Mutational analysis of a nanobody against a cro/C1-type helix-turn-helix protein

The target was a bacterial protein containing a cro/C1-type helix-turn-helix domain, a fold commonly used to bind DNA. The site combined a helical surface with neighboring loops and residues near both ends of the chain.

Target sequence: MEKKKYNRIKIVLAEKDVSQKSLAEHLNVGQVSVSRWCNNDAQPNIDTFYRIAEYLKVSVCELLNDTNN

Starting nanobody: QLQLVESGGGLVQPGGSLRLSCEASGSISSDSITAWYRQAPGKQRELVAWIWDEDQKIYADSVKGRFTISRDNAKNTVYLQMNSLRPEDTAIYYCAAIFQSSDRFYVHWGKGTPVTVSS

Modelled complex:
Amino acid sequence: MEKKKYNRIKIVLAEKDVSQKSLAEHLNVGQVSVSRWCNNDAQPNIDTFYRIAEYLKVSVCELLNDTNN
Amino acid sequence: QLQLVESGGGLVQPGGSLRLSCEASGSISSDSITAWYRQAPGKQRELVAWIWDEDQKIYADSVKGRFTISRDNAKNTVYLQMNSLRPEDTAIYYCAAIFQSSDRFYVHWGKGTPVTVSS
Repeated sequence: MEKKKYNRIKIVLAEKDVSQKSLAEHLNVGQVSVSRWCNNDAQPNIDTFYRIAEYLKVSVCELLNDTNN
Repeated sequence: QLQLVESGGGLVQPGGSLRLSCEASGSISSDSITAWYRQAPGKQRELVAWIWDEDQKIYADSVKGRFTISRDNAKNTVYLQMNSLRPEDTAIYYCAAIFQSSDRFYVHWGKGTPVTVSS
């Protein structure tokens, strides 16, 4: 499981110029959780992906990698 | 001071190939992720490919199987090999590096190199 980067959250935050603090505040979660998601050390659950997508004004599919490895 | 300089763009026929280069002046830290983006006229800039330090790569669906991102750390250079080019690949291609300061990610952009695929 662990050898892949499954989400693009870091990339989308950079593209949208949104801070990790701003996202954490919107979701009412700790900044450590957002940092871990951005580094792909952990993944948000499914409903949280949808909330992130809504906030960043992207589709959920834009937050996910279709990885081959 | 980090600077990103792209080269290798130009005019190419459909089905042709180009190789873009992005040379970084100065050290690329382990926190830097390098990527290629592109922007077609009248459209938003979109991700083409990412490469992490551990040689993990991500591609946009529209370029999978045709484009390959690679890195030569000895030359401090990132490449984008573009094969089977199509007119819809016409865009300005930008090299980018992402780094973190405090709780925010920043993108350092190159100047861009234009690619035109004419039918």

Residues are numbered sequentially along each chain, not by an antibody scheme. All structures and outcomes were computed, so every statement about binding is a prediction rather than a measurement.

In the starting model, the nanobody's third binding loop, CDR3, lay against target K10, L13, A14 and the stretch from D17 to K21. CDR1 touched target K10, CDR2 reached target K3, K5, I11 and N65, and the framework met target I11, E15 and D66. Each nanobody mutant was made from, and compared with, the best design up to that point, called the template.

1. R104→S replaced a CDR3 arginine that formed a salt bridge with target D17, hydrogen-bonded to its backbone and rested against target S19. The mutation was predicted to be strongly deleterious, and the template was kept. The mutant could not be placed reliably on the target. Serine is short and uncharged, so it probably could not hold the loop against D17 as arginine had.

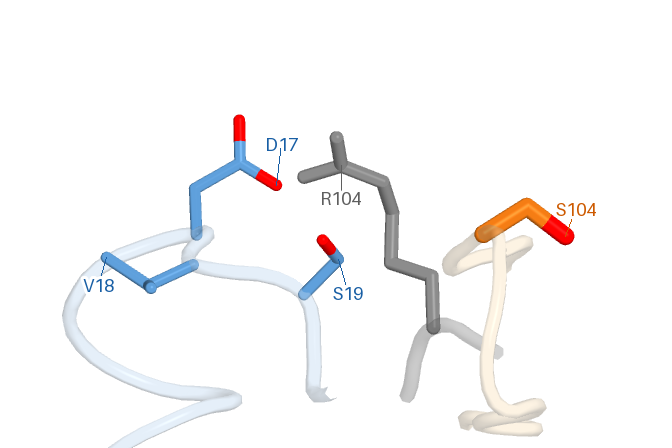
R104→S beside target D17, V18 and S19, with the old side chain in gray, the new one in orange and target residues in blue. Dashes in these pictures mark polar contacts in a single prediction; the text follows the consensus of the predictions, so the two can differ.

2. F105→K and V107→L altered CDR3, where F105 nestled among target K10, L13, A14, Q20 and C38, and V107 touched target A14. Predicted binding was weaker, and modeling gave no dependable arrangement of the complex. Burying a charged lysine in a largely nonpolar pocket was a plausible cause, although its effect could not be separated from that of the leucine.

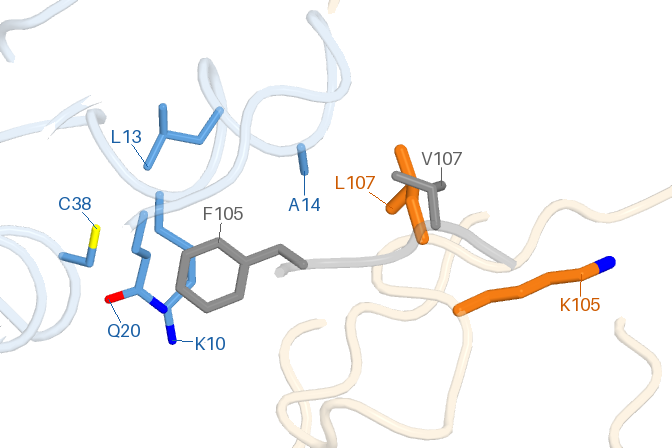
F105→K and V107→L, superimposed on the template's pose, with target K10, L13, A14, Q20 and C38.

3. I33→V in CDR1 and I98→V in CDR3 shortened side chains that touched target K10 and A14, respectively. The pair was predicted to be neutral and was not retained. V33 now lay against target I11, and V98 against target K10. The smaller hydrophobic residues apparently found comparable packing along the same helix.

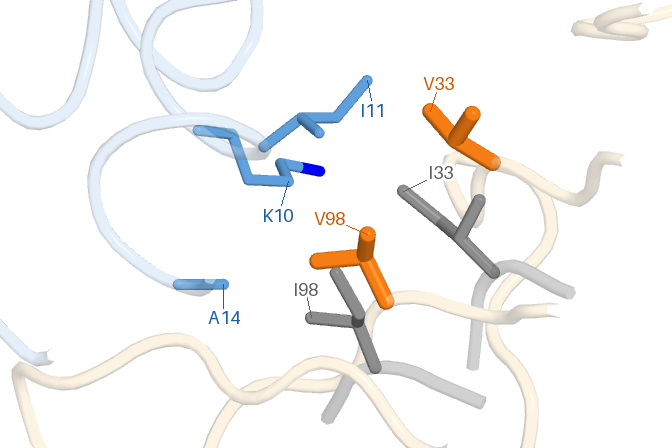
I33→V and I98→V with target K10, I11 and A14.

4. R104→Q and F105→V changed both the arginine paired with target D17 and the ring seated by target L13, A14 and C38. Together they were predicted to weaken binding greatly. No trustworthy model of the complex emerged. Glutamine lacks the charge and valine fills much less space than phenylalanine, so either or both could have been responsible.

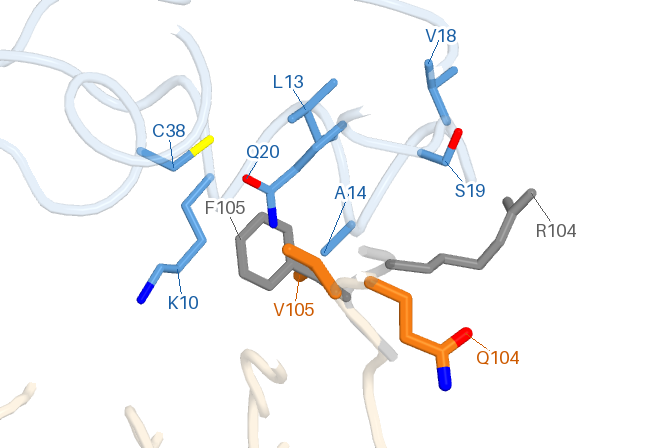
R104→Q and F105→V, superimposed on the template's pose, with target K10, L13, A14, S19, Q20 and C38.

5. E54→D in CDR2 and Y106→K in CDR3 replaced residues that had no consistent contact with the target. Predicted binding was much stronger, and this mutant became the template. D54 formed a salt bridge with target K5, despite lying near the negatively charged target E2, and K106 formed one with target D17. Binder I33 and W50 gained packing with target I11 and R8, respectively, while binder I98 left target A14. Better charge pairing probably explained the gain, but neither mutation was tested alone.

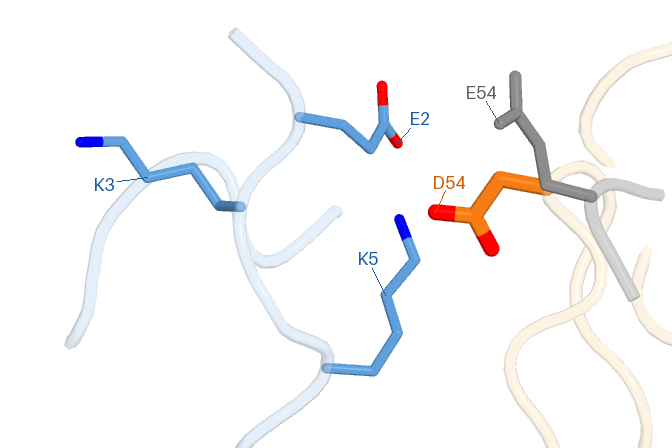
E54→D with target E2, K3 and K5.

6. W52→M removed a CDR2 ring that lay against target K5, and F105→W enlarged the ring in the pocket by target L13 and A14. The combination was predicted to be strongly deleterious. M52 still touched target K5, but W105 lost target Q20. Binder I33 also parted from target I11, and binder Q56 lost its hydrogen bond to the target K5 backbone. An oversized ring at 105 may have shifted the interface, or methionine may have supported CDR2 less well.

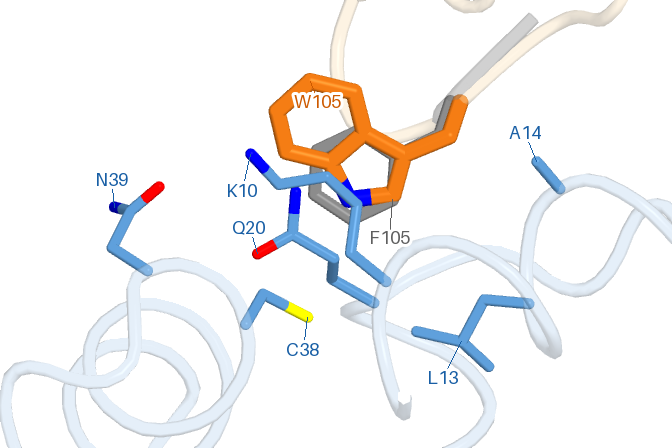
F105→W with target K10, L13, A14, Q20, C38 and N39.

7. Q56→Y replaced a CDR2 glutamine hydrogen-bonded to the backbone of target K3 and K5, while R104→K replaced the arginine at target D17. Binding was predicted to weaken. Y56 lay against target E2, K4 and K5, and K104 preserved the salt bridge, but neither kept its predecessor's hydrogen bonding to the target backbone. Packing and charge apparently did not make up for that loss.

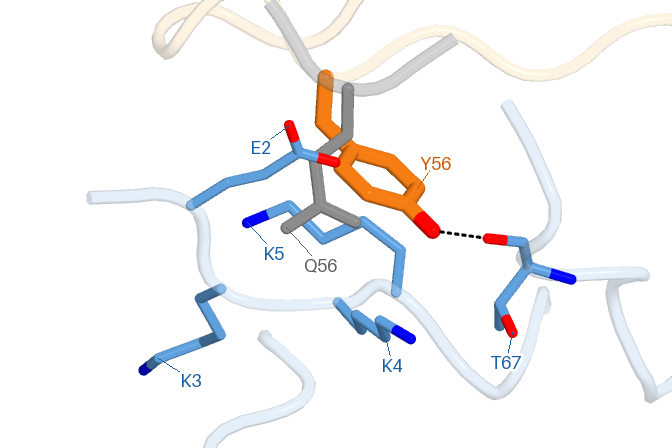
Q56→Y with target E2, K3, K4, K5 and T67.

8. D54→Y and Q56→P changed the residues that engaged the charge and the backbone of target K5, respectively. This mutant was predicted to be deleterious. Y54 had no lasting partner, and P56 touched target K5 without hydrogen bonding, as proline has no donor to offer. The missing polar interactions probably outweighed new packing between binder W52 and target K10 and N39.

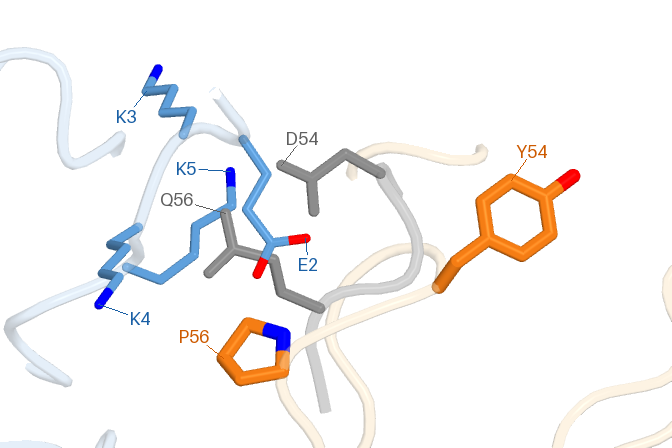
D54→Y and Q56→P with target E2, K3, K4 and K5.

9. W52→Y exchanged the aromatic residue against target K5 for a smaller one. The mutation was predicted to strengthen binding and was carried forward. Y52 maintained the packing and added a hydrogen bond to target N65. Tyrosine probably suited the position because it offered both a flat face for the lysine's carbon chain and a hydroxyl for the nearby asparagine.

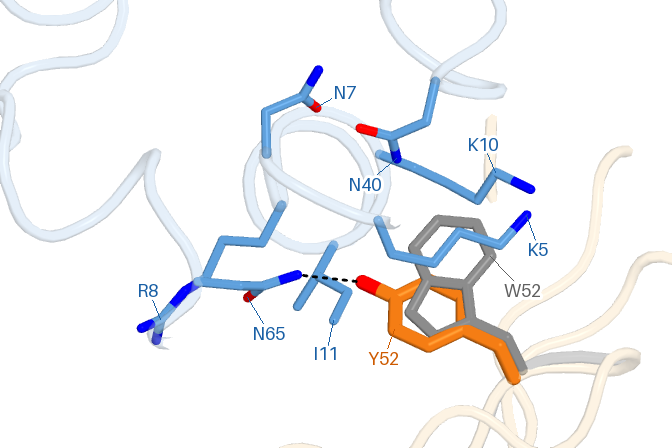
W52→Y with target K5, N7, R8, K10, I11, N40 and N65.

10. K57→T altered a CDR2 residue whose backbone hydrogen-bonded to target N69. Predicted binding was essentially unchanged, so the template stood. T57 made no persistent contact, which suggested that this bond to the very end of the target chain contributed little.

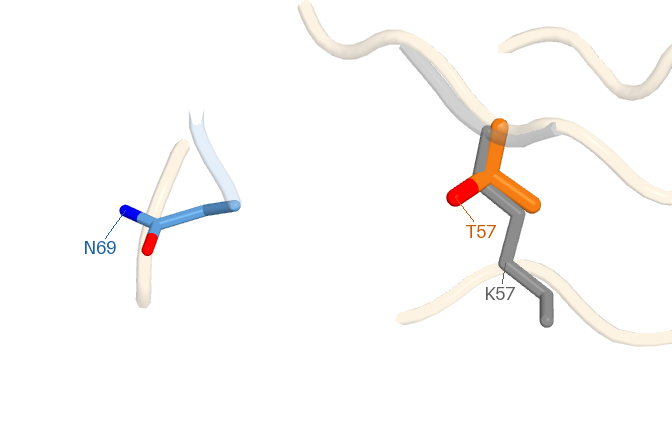
K57→T with target N69.

11. I58→G removed a CDR2 side chain resting on target N65 and T67, and D103→G changed a CDR3 residue joined backbone to backbone with target Q20. The pair was predicted to weaken binding. G103 kept that hydrogen bond, but G58 no longer engaged the target. Elsewhere in the binder, L47 lost target I11, D61 moved away from target D66, and W50 gained a hydrogen bond to target N65. Lost packing and the flexibility of glycine were both plausible causes.

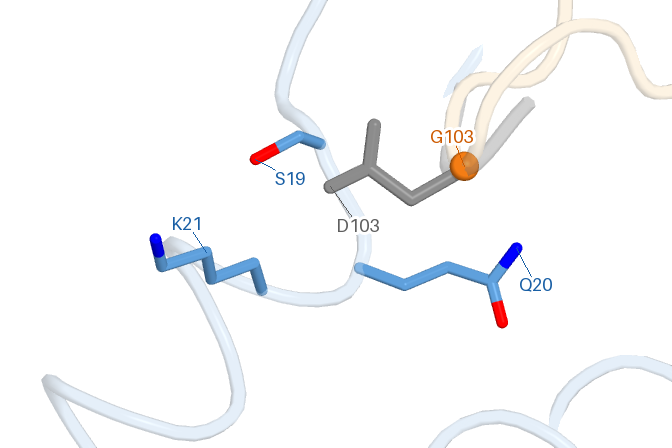
D103→G with target S19, Q20 and K21.

12. S101→R and V107→I both lay in CDR3, where the serine had no regular partner and the valine touched target A14. They were predicted to be beneficial, and both entered the template. I107 reached target E15 as well as A14, whereas R101 found no stable contact. Fuller packing against the helix was the visible explanation, although an indirect contribution from the arginine could not be excluded.

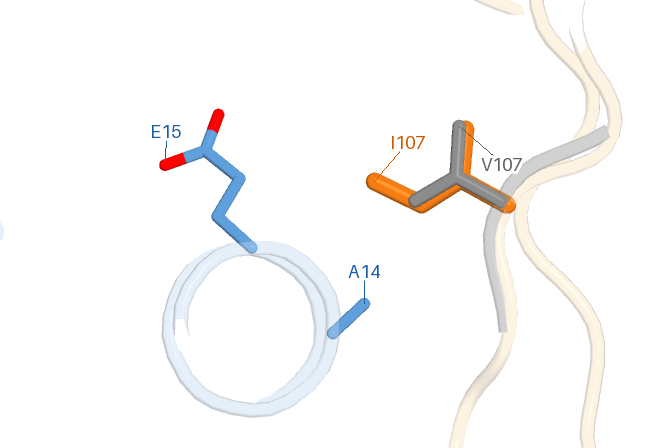
V107→I with target A14 and E15.

13. Q56→N shortened the amide side chain that bonded to the backbone of target K3 and K5. The change was predicted to be neutral and was not adopted. N56 kept the bond to target K3 and the packing with K5, but not the bond to K5 or the contact with K4. Binder residues 57 to 59 also lost contacts with target T67 and N69. An amide that still reached the target backbone seemed sufficient.

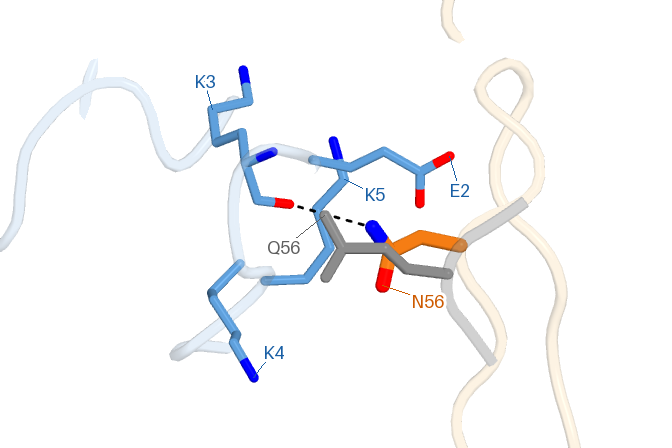
Q56→N with target E2, K3, K4 and K5.

14. Y59→F removed the hydroxyl from a CDR2 ring touching target N69, and D103→G removed a side chain hydrogen-bonded to the backbone of target K21. Predicted binding was weaker. F59 fell out of contact, and G103 retained only the backbone bond to target Q20. Since mutant 11 shared D103→G, the aspartate may have helped to steady CDR3, but that mutation was never examined alone.

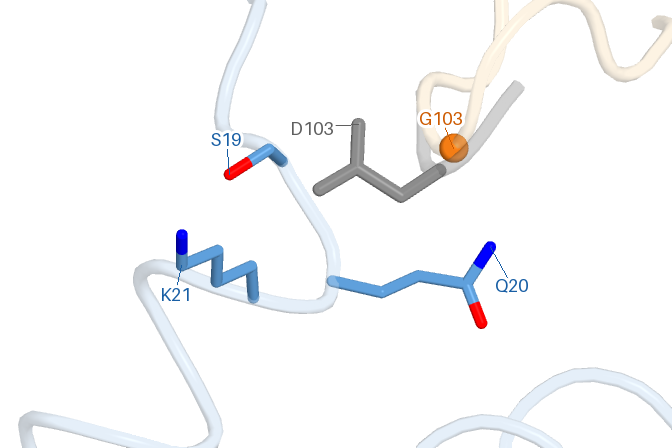
D103→G beside target S19, Q20 and K21.

15. Q56→N, at the contact with the target K3 and K5 backbone, was combined with S102→G, at a CDR3 position with no settled contact. The mutant was predicted to be neutral, leaving the template in place. N56 hydrogen-bonded to target E2 and the K3 backbone, G102 remained free, and binder D103 lost its bond to target K21. The polar gains and losses may have roughly balanced.

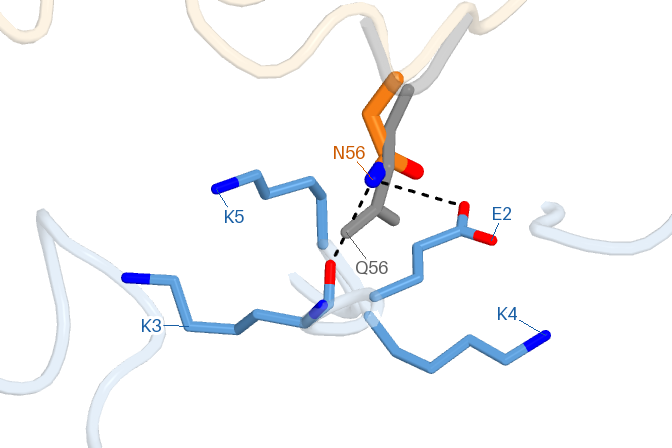
Q56→N beside target E2, K3, K4 and K5.

16. I98→F enlarged a residue touching target K10 and I11, and F105→Y added a hydroxyl to the ring in the pocket by target L13. Predicted binding stayed about the same, and neither was retained. F98 met target I11 and A14, while Y105 kept the pocket contacts and hydrogen-bonded to target Q20. The backbone of binder D31 lost a bond to target K10. The pocket appeared to accept a ring close to phenylalanine in size.

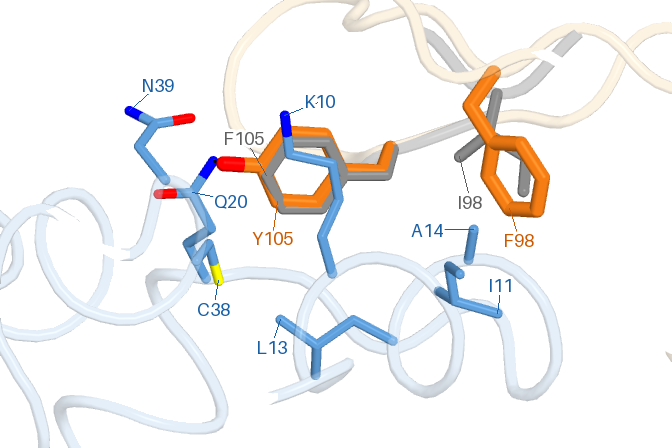
I98→F and F105→Y with target K10, I11, L13, A14, Q20 and C38.

17. Y59→W enlarged the ring beside target N69, and R104→G removed the side chain that held target D17. The pair was predicted to weaken binding severely. W59 made no sustained contact, and G104 only grazed target S19. Binder D103 lost its bonds to target Q20 and K21, as did binder K57 to target N69. Given mutant 1, loss of the arginine was probably the main cause, and it may have loosened the adjoining loop.

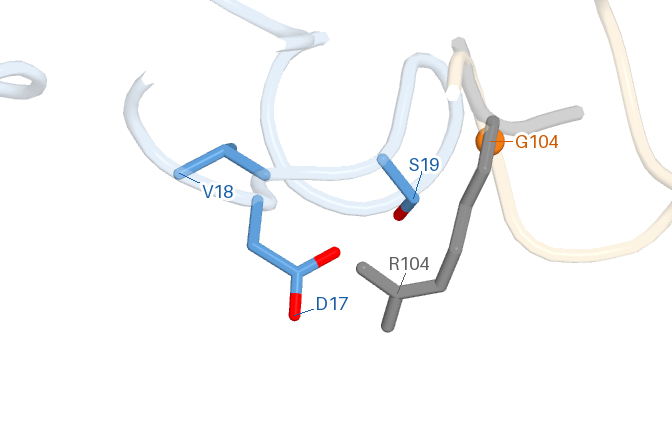
R104→G with target D17, V18 and S19.

18. Y52→R replaced the tyrosine that lay against target K5 and hydrogen-bonded to target N65. Predicted binding was much weaker. R52 still touched K5, but brought a positive charge next to it and made no bond to N65. Binder D31, I33 and Q56 also lost interactions with target K10, I11 and K3, respectively. Repulsion and loss of the ring probably disturbed the fit well beyond this position.

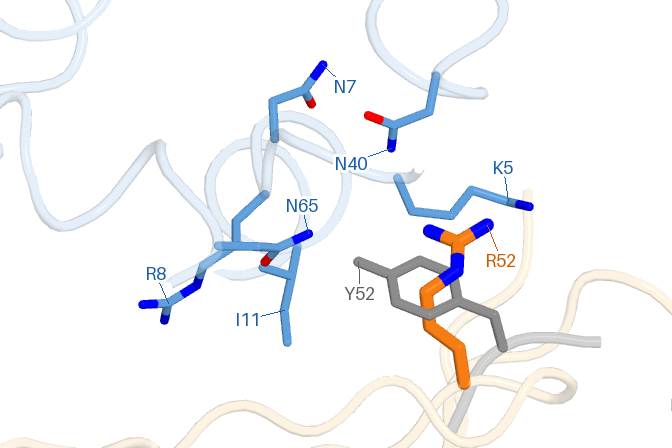
Y52→R with target K5, N7, R8, I11, N40 and N65.

19. I98→L and Q100→S changed CDR3 residues, the first lying against target K10 and I11 and the second just brushing target Q20. The mutant was predicted to be strongly deleterious and was set aside. L98 kept those partners and added target A14, while S100 had none. Binder I33 lost target K10, and binder I58 lost target T67. These modest shifts did not explain so large an effect, particularly as mutants with valine or phenylalanine at 98 had been tolerated.

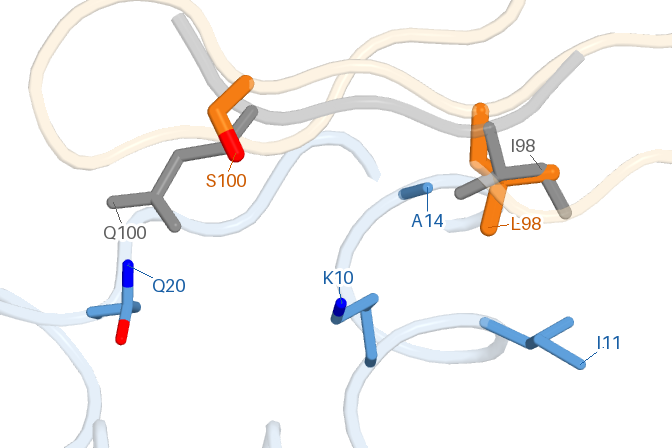
I98→L and Q100→S with target K10, I11, A14 and Q20.

The best design was mutant 12, which carried W52→Y, E54→D, S101→R, Y106→K and V107→I. Its predicted binding was much stronger than that of the starting nanobody, and its interface was modeled with confidence.

Final nanobody: QLQLVESGGGLVQPGGSLRLSCEASGSISSDSITAWYRQAPGKQRELVAWIYDDDQKIYADSVKGRFTISRDNAKNTVYLQMNSLRPEDTAIYYCAAIFQRSDRFKIHWGKGTPVTVSS

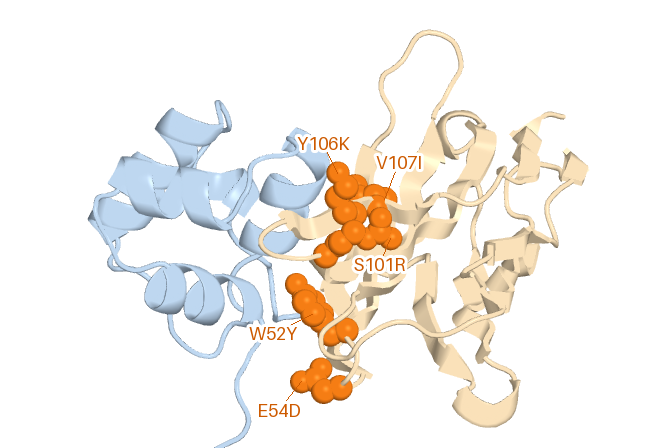
The final complex, with the target in pale blue, the nanobody in pale orange and side chains that differ from the start as orange spheres.

For this target, the predictions favored a CDR3 with arginine at 104, engaging both the charge and the backbone of target D17, and a phenylalanine-sized ring at 105, filling the pocket of target K10, L13, A14, Q20 and C38. In CDR2 they favored tyrosine at 52, between target K5 and N65, and an amide at 56 to bond with the target backbone. Aspartate at 54 and lysine at 106, opposite target K5 and D17, were favored as a pair, as were isoleucine at 107, on the helix, and arginine at 101.

The predictions argued most directly against serine in place of binder R104 and against arginine at binder position 52, beside target K5. With less certainty, because these mutations came in pairs, they disfavored lysine, valine or tryptophan at 105, tyrosine or proline at 56, glycine at 58 or 103, and leucine at 98 together with serine at 100. Overall, they preferred a binder that covered the target's helix with closely fitting nonpolar side chains and flanked them with complementary charges and hydrogen bonds to the target backbone.